The target is YncB, an endonuclease of the thermonuclease family.

Target sequence, possibly one domain of the protein: MLRICSLVVLTFGTVSQAAAQGFSGPVRVIDGDTLDVGERRVRLHGIDAPELGQICTNPDGARWDCGTWVAQQVRARIGGRQARCEAVEQDRYGRTVARCAVAGQDIGRMLVAEGLALAYRKFSMAYDLDEKGAVVAGRGLHGTLMARPEDHRRSVREENAAPQPAPEDGCAIKGNISAKGARIYHMPGQEHYDRTVIRSDQGERWFCSQAEARAAGWRRAKR

Starting sequence of the three-helix, 65-residue minibinder: MEKYSLQYALSYIRQLSPNEKEKYLEKLIEYLKMAPEEDKEKAKEIIRMLIKEMEYRERALKALE

Predicted starting complex, target first:
């Protein structure tokens, strides 16, 4: 019985950590759950923050951009500080998904406990109790009416069925990244062009020519 | 902005599926066991409201049989 407890510490933990890779650097905050750490763009593992431009409603009825507010709160706490991160996986956009700490404090846990992000139970249960504490205490976003960030993302896609305008003339090719991570570009007039929304913060791009898109590793949509 | 409202604290919970609500309830009960004294009554109140919503759903489904 005593040897079983020691063996658990030594065996499975070490094998799993062979996939974790550490890196560190100064923090630049992109939004509530996305950072640059040094030169690497990181999505914080196990949390989901309101999107930039996402609206919350206070008890007095006031509506406000809580997504931008959260990004500002995160920036005030950790912007410019040194973070140590361990990569967990890559998302469908090829971004590093990581757990990060500043001064030994897990950033994801801090944000959930302070009510600046939700625990994203689909990918991690690590912050569930911290979230319940934030909910019970009414911290941060939990004192307001807010759609889940993933439901907000869905609603925005549905409301933006109208074509996204190109950022400049002549650069109207949409470089999408599919749910499976495939890099597929859409020409104006192709079947899915109008409904495709380019999210530059997720590695998607606009291209000015098919040659440019192919050189960057995108392939043409079939339809 | 810092005002606590039980109606707003439940806004997220109300968006959950029935299965997600059950898991949420389990974690609220786990939190209650370790919660600071000042949080215990609020945690209990949230648990009661969640149970009531789950019971209303079950009654409504039963009425459709």
């Amino acid at each position: 019985m005593l040897r079983i407890c020691s063996l658990v510490v030594l065996t499975f933990g070490t094998v799993s950590q062979a996939a974790a890779q550490g890196f560190s650097g100064p923090v630049r905050v992109i939004d509530g759950d996305t950072l640059d750490v040094g030169e690497r763009r990181v999505r914080l593992h196990g949390i989901d923050a309101p999107e930039l431009g996402q609206i919350c409603t206070n008890p007095d009825g006031a509506r406000w951009d809580c997504g931008t507010w959260v990004a500002q709160q995160v920036r005030a706490r950790i912007g410019g500080r040194q973070a140590r991160c361990e990569a967990v996986e890559q998302d469908r956009y090829g971004r590093t998904v990581a757990r990060c700490a500043v001064a030994g404090q897990d950033i994801g846990r801090m944000l959930v406990a302070e009510g600046l992000a939700l625990a994203y139970r689909k990918f991690s249960m690590a912050y569930d109790l911290d979230e319940k504490g934030a909910v019970v205490a009414g911290r941060g976003l939990h004192g307001t009416l807010m759609a889940r960030p993933e439901d907000h993302r869905r609603s925005v896609r549905e409301e933006n069925a109208a074509p996204q305008p190109a950022p400049e003339d002549g650069c109207a090719i949409k470089g999408n990244i599919s749910a499976k991570g495939a890099r597929i570009y859409h020409m104006p007039g192709q079947e899915h062009y109008d409904r495709t929304v380019i999210r530059s913060d997720q590695g998607e791009r606009w291209f000015c020519s098919q040659a440019e898109a192919r050189a960057a590793g995108w392939r043409r949509a079939k339809r | 902005m810092e005002k606590y409202s039980l109606q707003y604290a439940l806004s997220y919970i109300r968006q959950l599926s029935p299965n997600e609500k059950e898991k949420y309830l389990e974690k609220l009960i786990e939190y209650l066991k370790m919660a600071p004294e000042e949080d215990k009554e609020k945690a209990k109140e949230i648990i009661r409201m969640l149970i009531k919503e789950m019971e209303y759903r079950e009654r409504a489904l039963k009425a459709l049989e």

The site on YncB centres on a helix that mixes charged residues (Asp128, Glu131, Lys132) with nonpolar ones (Leu129, Val135, Val136). Nearby target loops contribute Pro59, Leu118, Arg121 and the stretch from Thr144 to Arg148.

All structures and binding changes here come from a computer model's assessment of each mutant's interface, not from measurement. Every swap is made in the binder, and each mutant is built on and compared with the working design, the best one so far.

## K27G + I46L

The binder's Lys27, in helix 2, rests against the target's Asp128 and Lys132, while Ile46, in helix 3, meets the target's Val136. Which word fits the predicted binding of K27G + I46L: stronger or weaker?

Prediction: Stronger. This mutant becomes the working design.

Gly27 only grazes the target's Asp128, Leu129 and Lys132, and Leu46 grazes its Val135. The binder's Tyr8 and Tyr24 gain contacts with the target's Gly143 and Arg121 respectively, though Gln15 loses a hydrogen bond to the target's Arg148 backbone. Removing a long side chain may let the helices settle together, but the two swaps are not tested separately here.

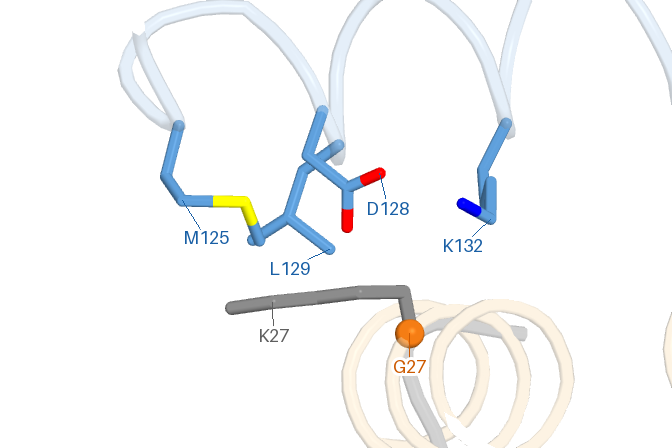
K27G, with the old side chain in gray, the new residue in orange and the target's Met125, Asp128, Leu129 and Lys132 in blue. In every panel, a dashed line is a polar contact in that particular model; the text counts only contacts that most of the models share.

## Y8Q + Y31S

Tyr8, in binder helix 1, lies against the target's Pro59, Gly143, Thr144 and Leu145. Tyr31, in helix 2, covers the target's Lys132, Gly133 and Val136. What would you expect Y8Q + Y31S to do to binding, if anything?

Prediction: Probably weaken it, and greatly.

The model finds no reliable placement for the binder. Two broad rings become smaller polar groups, which presumably costs packing, though either swap could carry most of the blame.

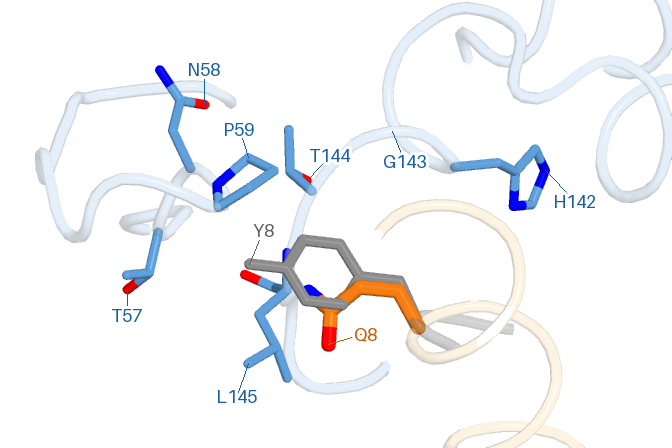
Y8Q, shown with target residues including Pro59, Gly143, Thr144 and Leu145.

## Y56I

The binder's Tyr56 sits in helix 3 and makes no consistent contact with the target. Is Y56I harmful or helpful?

Prediction: Neither, apparently. The swap is not kept.

Isoleucine makes no consistent contact either. The position seems to lie outside the interface, where trading a ring for a branched side chain matters little.

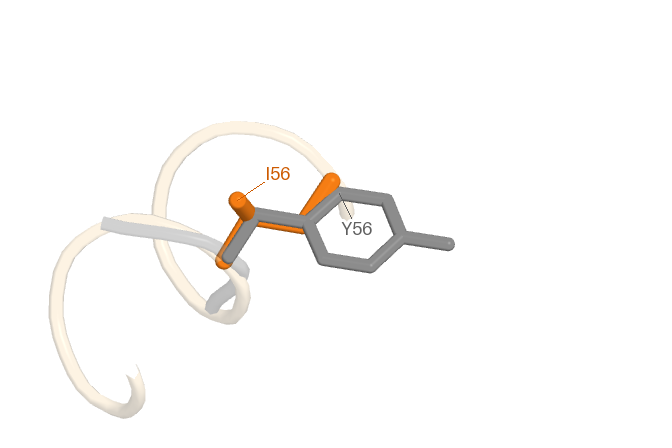
Y56I, with no target residue near enough to draw.

## Y31E

The ring of the binder's Tyr31 lies across the target helix at Lys132, Gly133 and Val136. Is complex formation favoured or disfavoured by Y31E?

Prediction: Strongly disfavoured.

No dependable bound arrangement emerges. Glutamate could in principle pair with the target's Lys132, but the lysine's hydrocarbon stem, the glycine and the valine form a largely nonpolar surface that probably suits a ring much better than a charge.

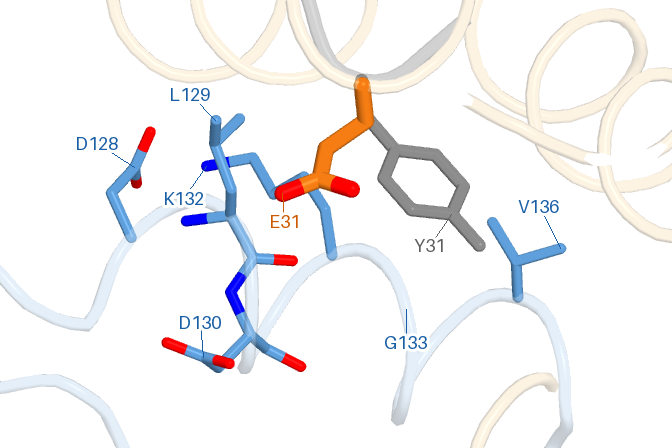
Y31E laid onto the working design's pose, with target residues including Lys132, Gly133 and Val136.

## Q15T

Gln15, in binder helix 1, currently just brushes the target's Met146 and Asp151. Does Q15T weaken or strengthen the modelled association?

Prediction: It does neither, and Gln15 stays.

Thr15 lightly touches the target's Arg148, and the binder's Tyr8 loses contact with the target's Gly143. One marginal contact replaces another at position 15, which may be why so little changes.

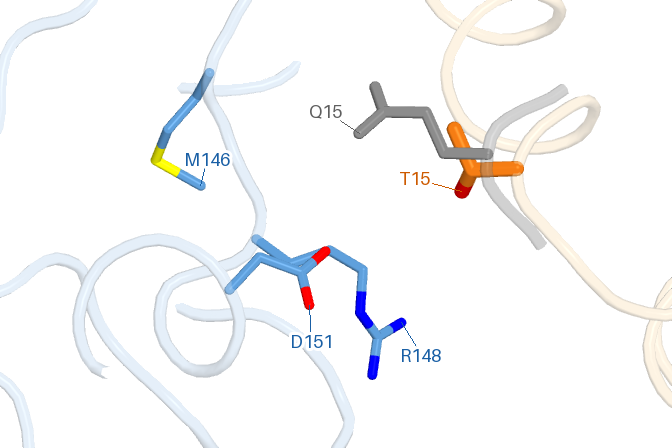
Q15T beside the target's Met146, Arg148 and Asp151.

## E30R

Glu30, in binder helix 2, leans on the target's Leu129. Is E30R an improvement over the working design?

Prediction: Yes, an improvement, and it is carried forward.

Arg30 forms a salt bridge with the target's Asp128, and the binder's Gln15 gains a hydrogen bond to the target's Met146 backbone. The likely benefit is electrostatic, since a negative side chain near an aspartate becomes a positive one long enough to reach it.

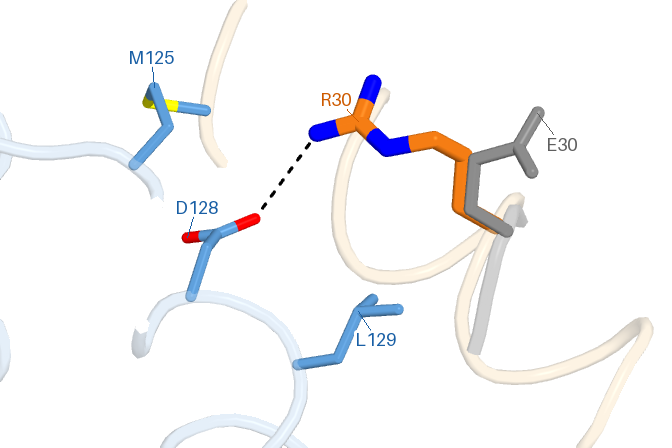
E30R beside the target's Met125, Asp128 and Leu129.

## K42R

Lys42, in binder helix 3, makes glancing contact with the target's Val136. Is the predicted binding of K42R stronger or weaker?

Prediction: Neither; about equal. Lys42 remains.

Arg42 donates a hydrogen bond to the backbone of the target's Val136. A bond at the rim of an interface competes with water, which may explain why this one brings no clear gain.

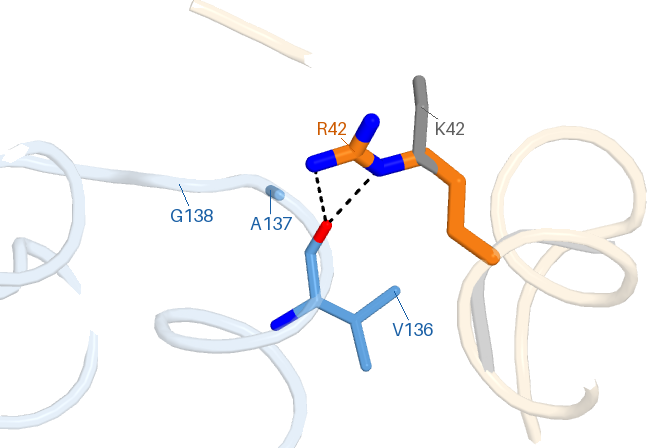
K42R beside the target's Val136, Ala137 and Gly138.

## E20Q + G27E

In binder helix 2, Glu20 forms a salt bridge with the target's Arg148, and Gly27 skims the target's Asp128, Leu129 and Lys132. What do you expect E20Q + G27E to do to the strength of binding?

Prediction: Probably weaken it severely.

The model cannot place this mutant with confidence. Glutamine lacks the charge for the salt bridge, while Glu27 adds bulk and negative charge near the target's Asp128. Either or both could be responsible.

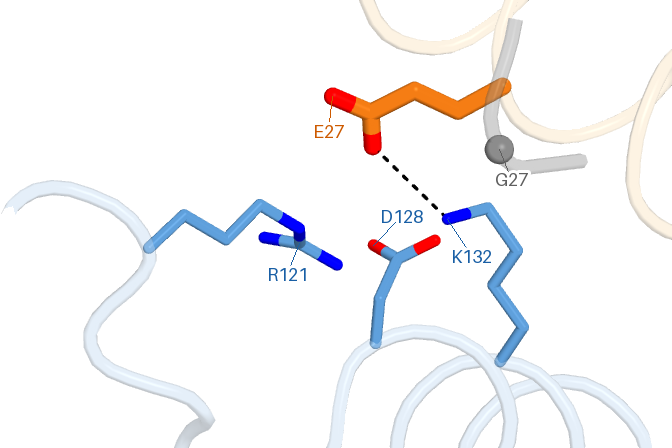
G27E with the target's Arg121, Asp128 and Lys132.

## Y8W + D39V

The binder's Tyr8 now hydrogen-bonds to the backbone of the target's Asn58 and touches its Pro59, Gly143, Thr144 and Leu145. Asp39, in binder helix 3, meets the target's Val136. Does Y8W + D39V harm or help?

Prediction: It harms, apparently, and is set aside.

Trp8 keeps most of the packing and reaches the target's Thr57, but loses the hydrogen bond and the Gly143 contact. Val39 still meets the target's Val136, joined by the binder's Ala43. The missing tyrosine hydroxyl may matter, although its effect cannot be separated from that of D39V.

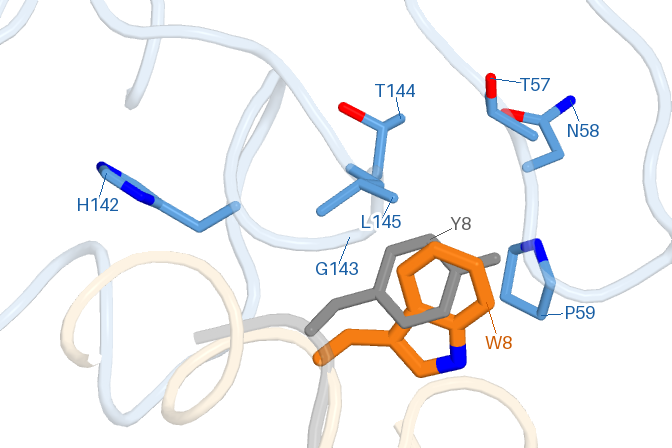
Y8W with target residues including Thr57, Asn58, Pro59, Thr144 and Leu145.

## Y31I

The binder's Tyr31 still spans the target's Lys132, Gly133 and Val136. Does Y31I favour or disfavour formation of the complex?

Prediction: It disfavours it, by a wide margin.

There is no trustworthy pose to inspect. Nonpolar character alone appears insufficient here, perhaps because short, branched isoleucine cannot cover the surface that a flat ring does.

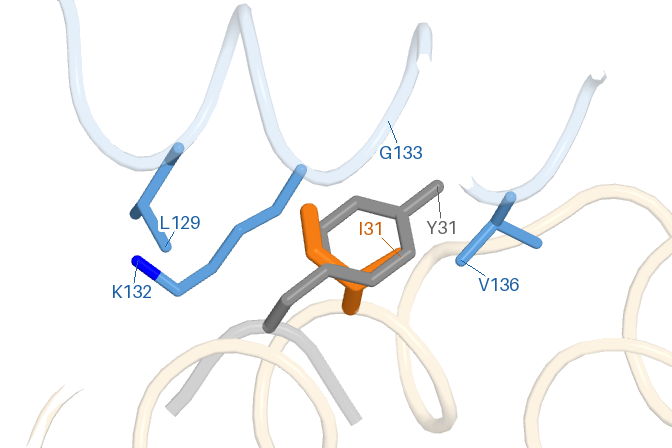
Y31I with the target's Leu129, Lys132, Gly133 and Val136.

## G27Q

The binder's Gly27 sits just within reach of the target's Asp128, Leu129 and Lys132. Does G27Q weaken or strengthen the computed association?

Prediction: It weakens it sharply.

The binder no longer has a well-defined position on the target. Because glutamine is neutral, crowding against the target helix is a likelier cause than charge.

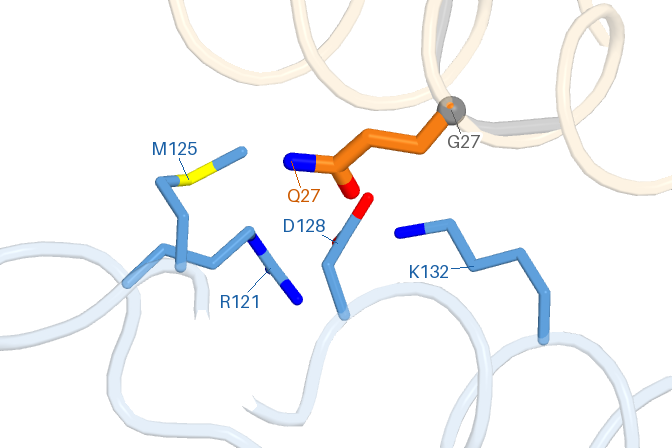
G27Q laid onto the working design's pose, with the target's Arg121, Met125, Asp128 and Lys132.

## Y12D + A43V

Tyr12, in binder helix 1, nestles against the target's Leu118 and Arg148, while Ala43, in helix 3, hardly reaches the target's Val136. Does Y12D + A43V improve on the working design?

Prediction: No, it is a large step backward.

Asp12 forms a salt bridge with the target's Arg148, but the binder's Glu20 loses its own. Likewise, Val43 presses on the target's Val136, but the binder's Tyr31 loses that contact. Each new interaction seems to displace an existing one, and a ring is lost besides, though neither swap can be blamed alone.

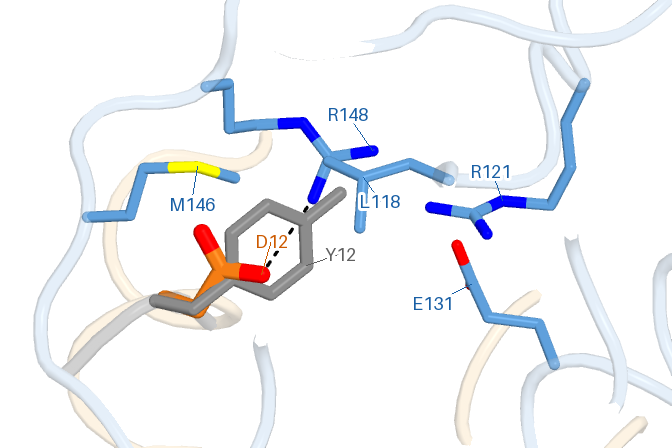
Y12D with the target's Leu118, Arg121, Glu131, Met146 and Arg148.

## G27K

The binder's Gly27, lightly touching the target's Asp128, Leu129 and Lys132, is a lysine in the starting sequence. With G27K, is binding expected to be stronger or weaker?

Prediction: Much weaker.

The model settles on no convincing complex. Since the starting design accommodates Lys27, context must matter: the binder now carries Leu46 and Arg30. It may sit in a way that leaves less room at position 27, or Arg30 may make another nearby positive charge unwelcome. The contacts do not settle this.

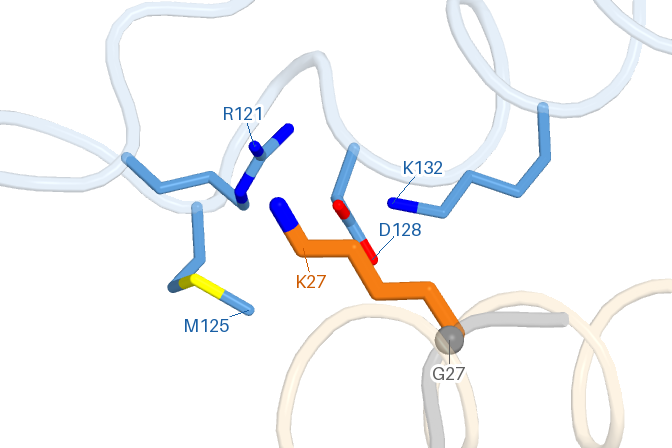
G27K laid onto the working design's pose, with the target's Arg121, Met125, Asp128 and Lys132.

## Q15F + Y31I

The binder's Gln15 now hydrogen-bonds to the target backbone at Met146 and Arg148, and Tyr31 lies on the target's Lys132, Gly133 and Val136. What, if anything, should Q15F + Y31I do to binding?

Prediction: Probably weaken it a great deal.

The binder's placement becomes uncertain. A phenylalanine side chain cannot make glutamine's hydrogen bonds, but Y31I is already very damaging alone, so we learn little about position 15.

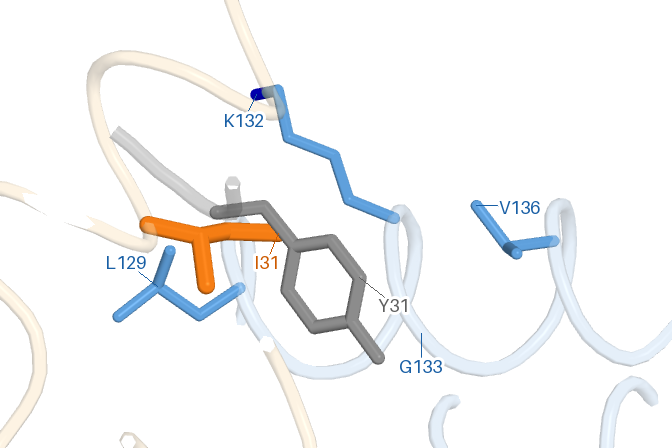
Y31I in the double mutant, with the target's Leu129, Lys132, Gly133 and Val136.

## Y24E

Tyr24, in binder helix 2, rests on the target's Lys132. Would you call Y24E harmful or helpful?

Prediction: Harmful, apparently.

Glu24 keeps that contact and adds a salt bridge to the lysine, but also lies close to the target's negative Asp128. The binder's Tyr12 leaves the target's Leu118 and Arg148 for Val135, and the binder's Ala43 meets the target's Val136. Repulsion and disturbed packing probably outweigh the new charge pair.

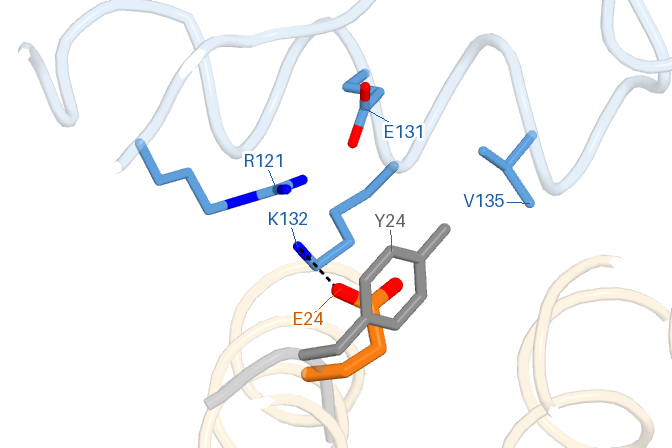
Y24E with the target's Arg121, Glu131, Lys132 and Val135.

## L16Y + Y31G

Leu16, in the loop after binder helix 1, touches the target's Arg148, while Tyr31 covers the target's Lys132, Gly133 and Val136. Is complex formation favoured or disfavoured by L16Y + Y31G?

Prediction: Heavily disfavoured.

No bound position is predicted with confidence. Given the other swaps at position 31, losing that ring is the likely cause, and it would mask any effect of Tyr16.

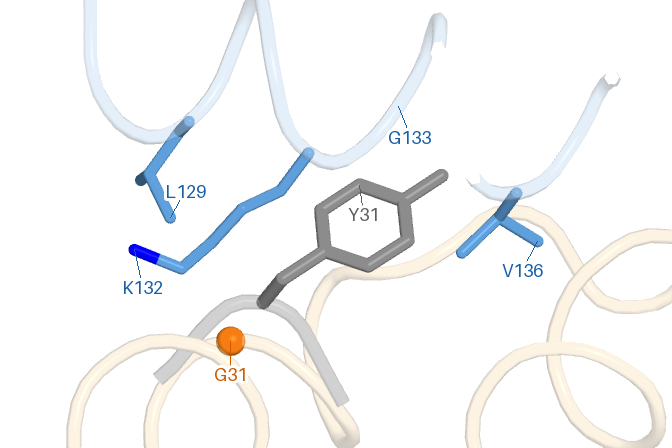
Y31G with the target's Leu129, Lys132, Gly133 and Val136.

## L16F

The binder's Leu16 sets a branched, nonpolar side chain against the target's Arg148. Does L16F weaken or strengthen the predicted association?

Prediction: It strengthens it, and the swap joins the working design.

Phe16 also lies against the target's Arg148, where a ring may interact well with arginine's flat, positive end. The binder's Tyr12 gains a hydrogen bond to the target's Glu131 and packs against both that residue and Val135, so part of the benefit may be indirect.

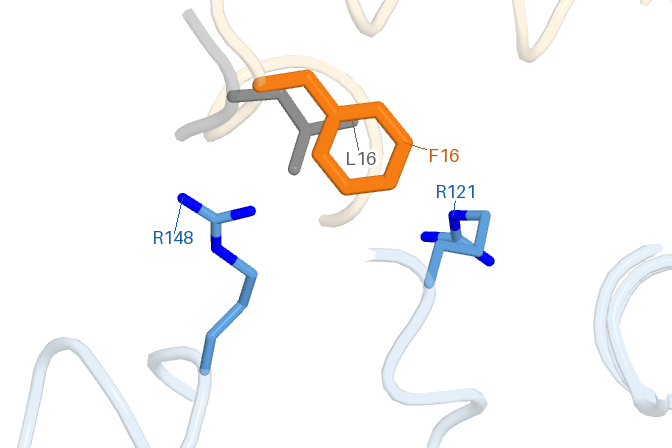
L16F beside the target's Arg121 and Arg148.

## The resulting design

The best design overall is L16F + K27G + E30R + I46L. It is predicted to bind far better than the starting design, and its interface is modelled with confidence.

Final sequence: MEKYSLQYALSYIRQFSPNEKEKYLEGLIRYLKMAPEEDKEKAKELIRMLIKEMEYRERALKALE

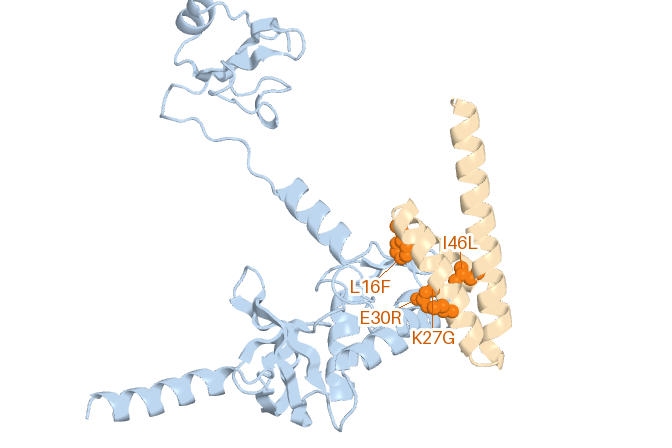
The final complex, with the target in pale blue, the binder in pale orange and the side chains that differ from the start as orange spheres.

## What YncB wants from a binder

The predictions favour aromatic side chains across the binder's face. The clearest case is Tyr31, over the target's Lys132, Gly133 and Val136: every mutant that replaces it fares far worse. Tyr24 also suits the target's Lys132 better than glutamate does. Tyr8, by the target's Pro59 and Leu145, and Tyr12, among its Leu118, Glu131 and Arg148, look worth keeping, though the evidence comes from paired swaps.

Around the target's Arg148, the favoured binder offers a ring from Phe16, a negative charge from Glu20 and hydrogen bonds from Gln15, although threonine does about as well at position 15 in an earlier design. Facing the target's Asp128, the predictions prefer glycine at binder position 27 and arginine at 30, even though the Arg30 salt bridge does not persist in the final model. Binder positions 42 and 56 are indifferent to the swaps tried.

The predictions argue against removing the interface rings, putting a long side chain at position 27 in this background, bringing negative charge near the target's Asp128, and adding a salt bridge at the expense of existing packing.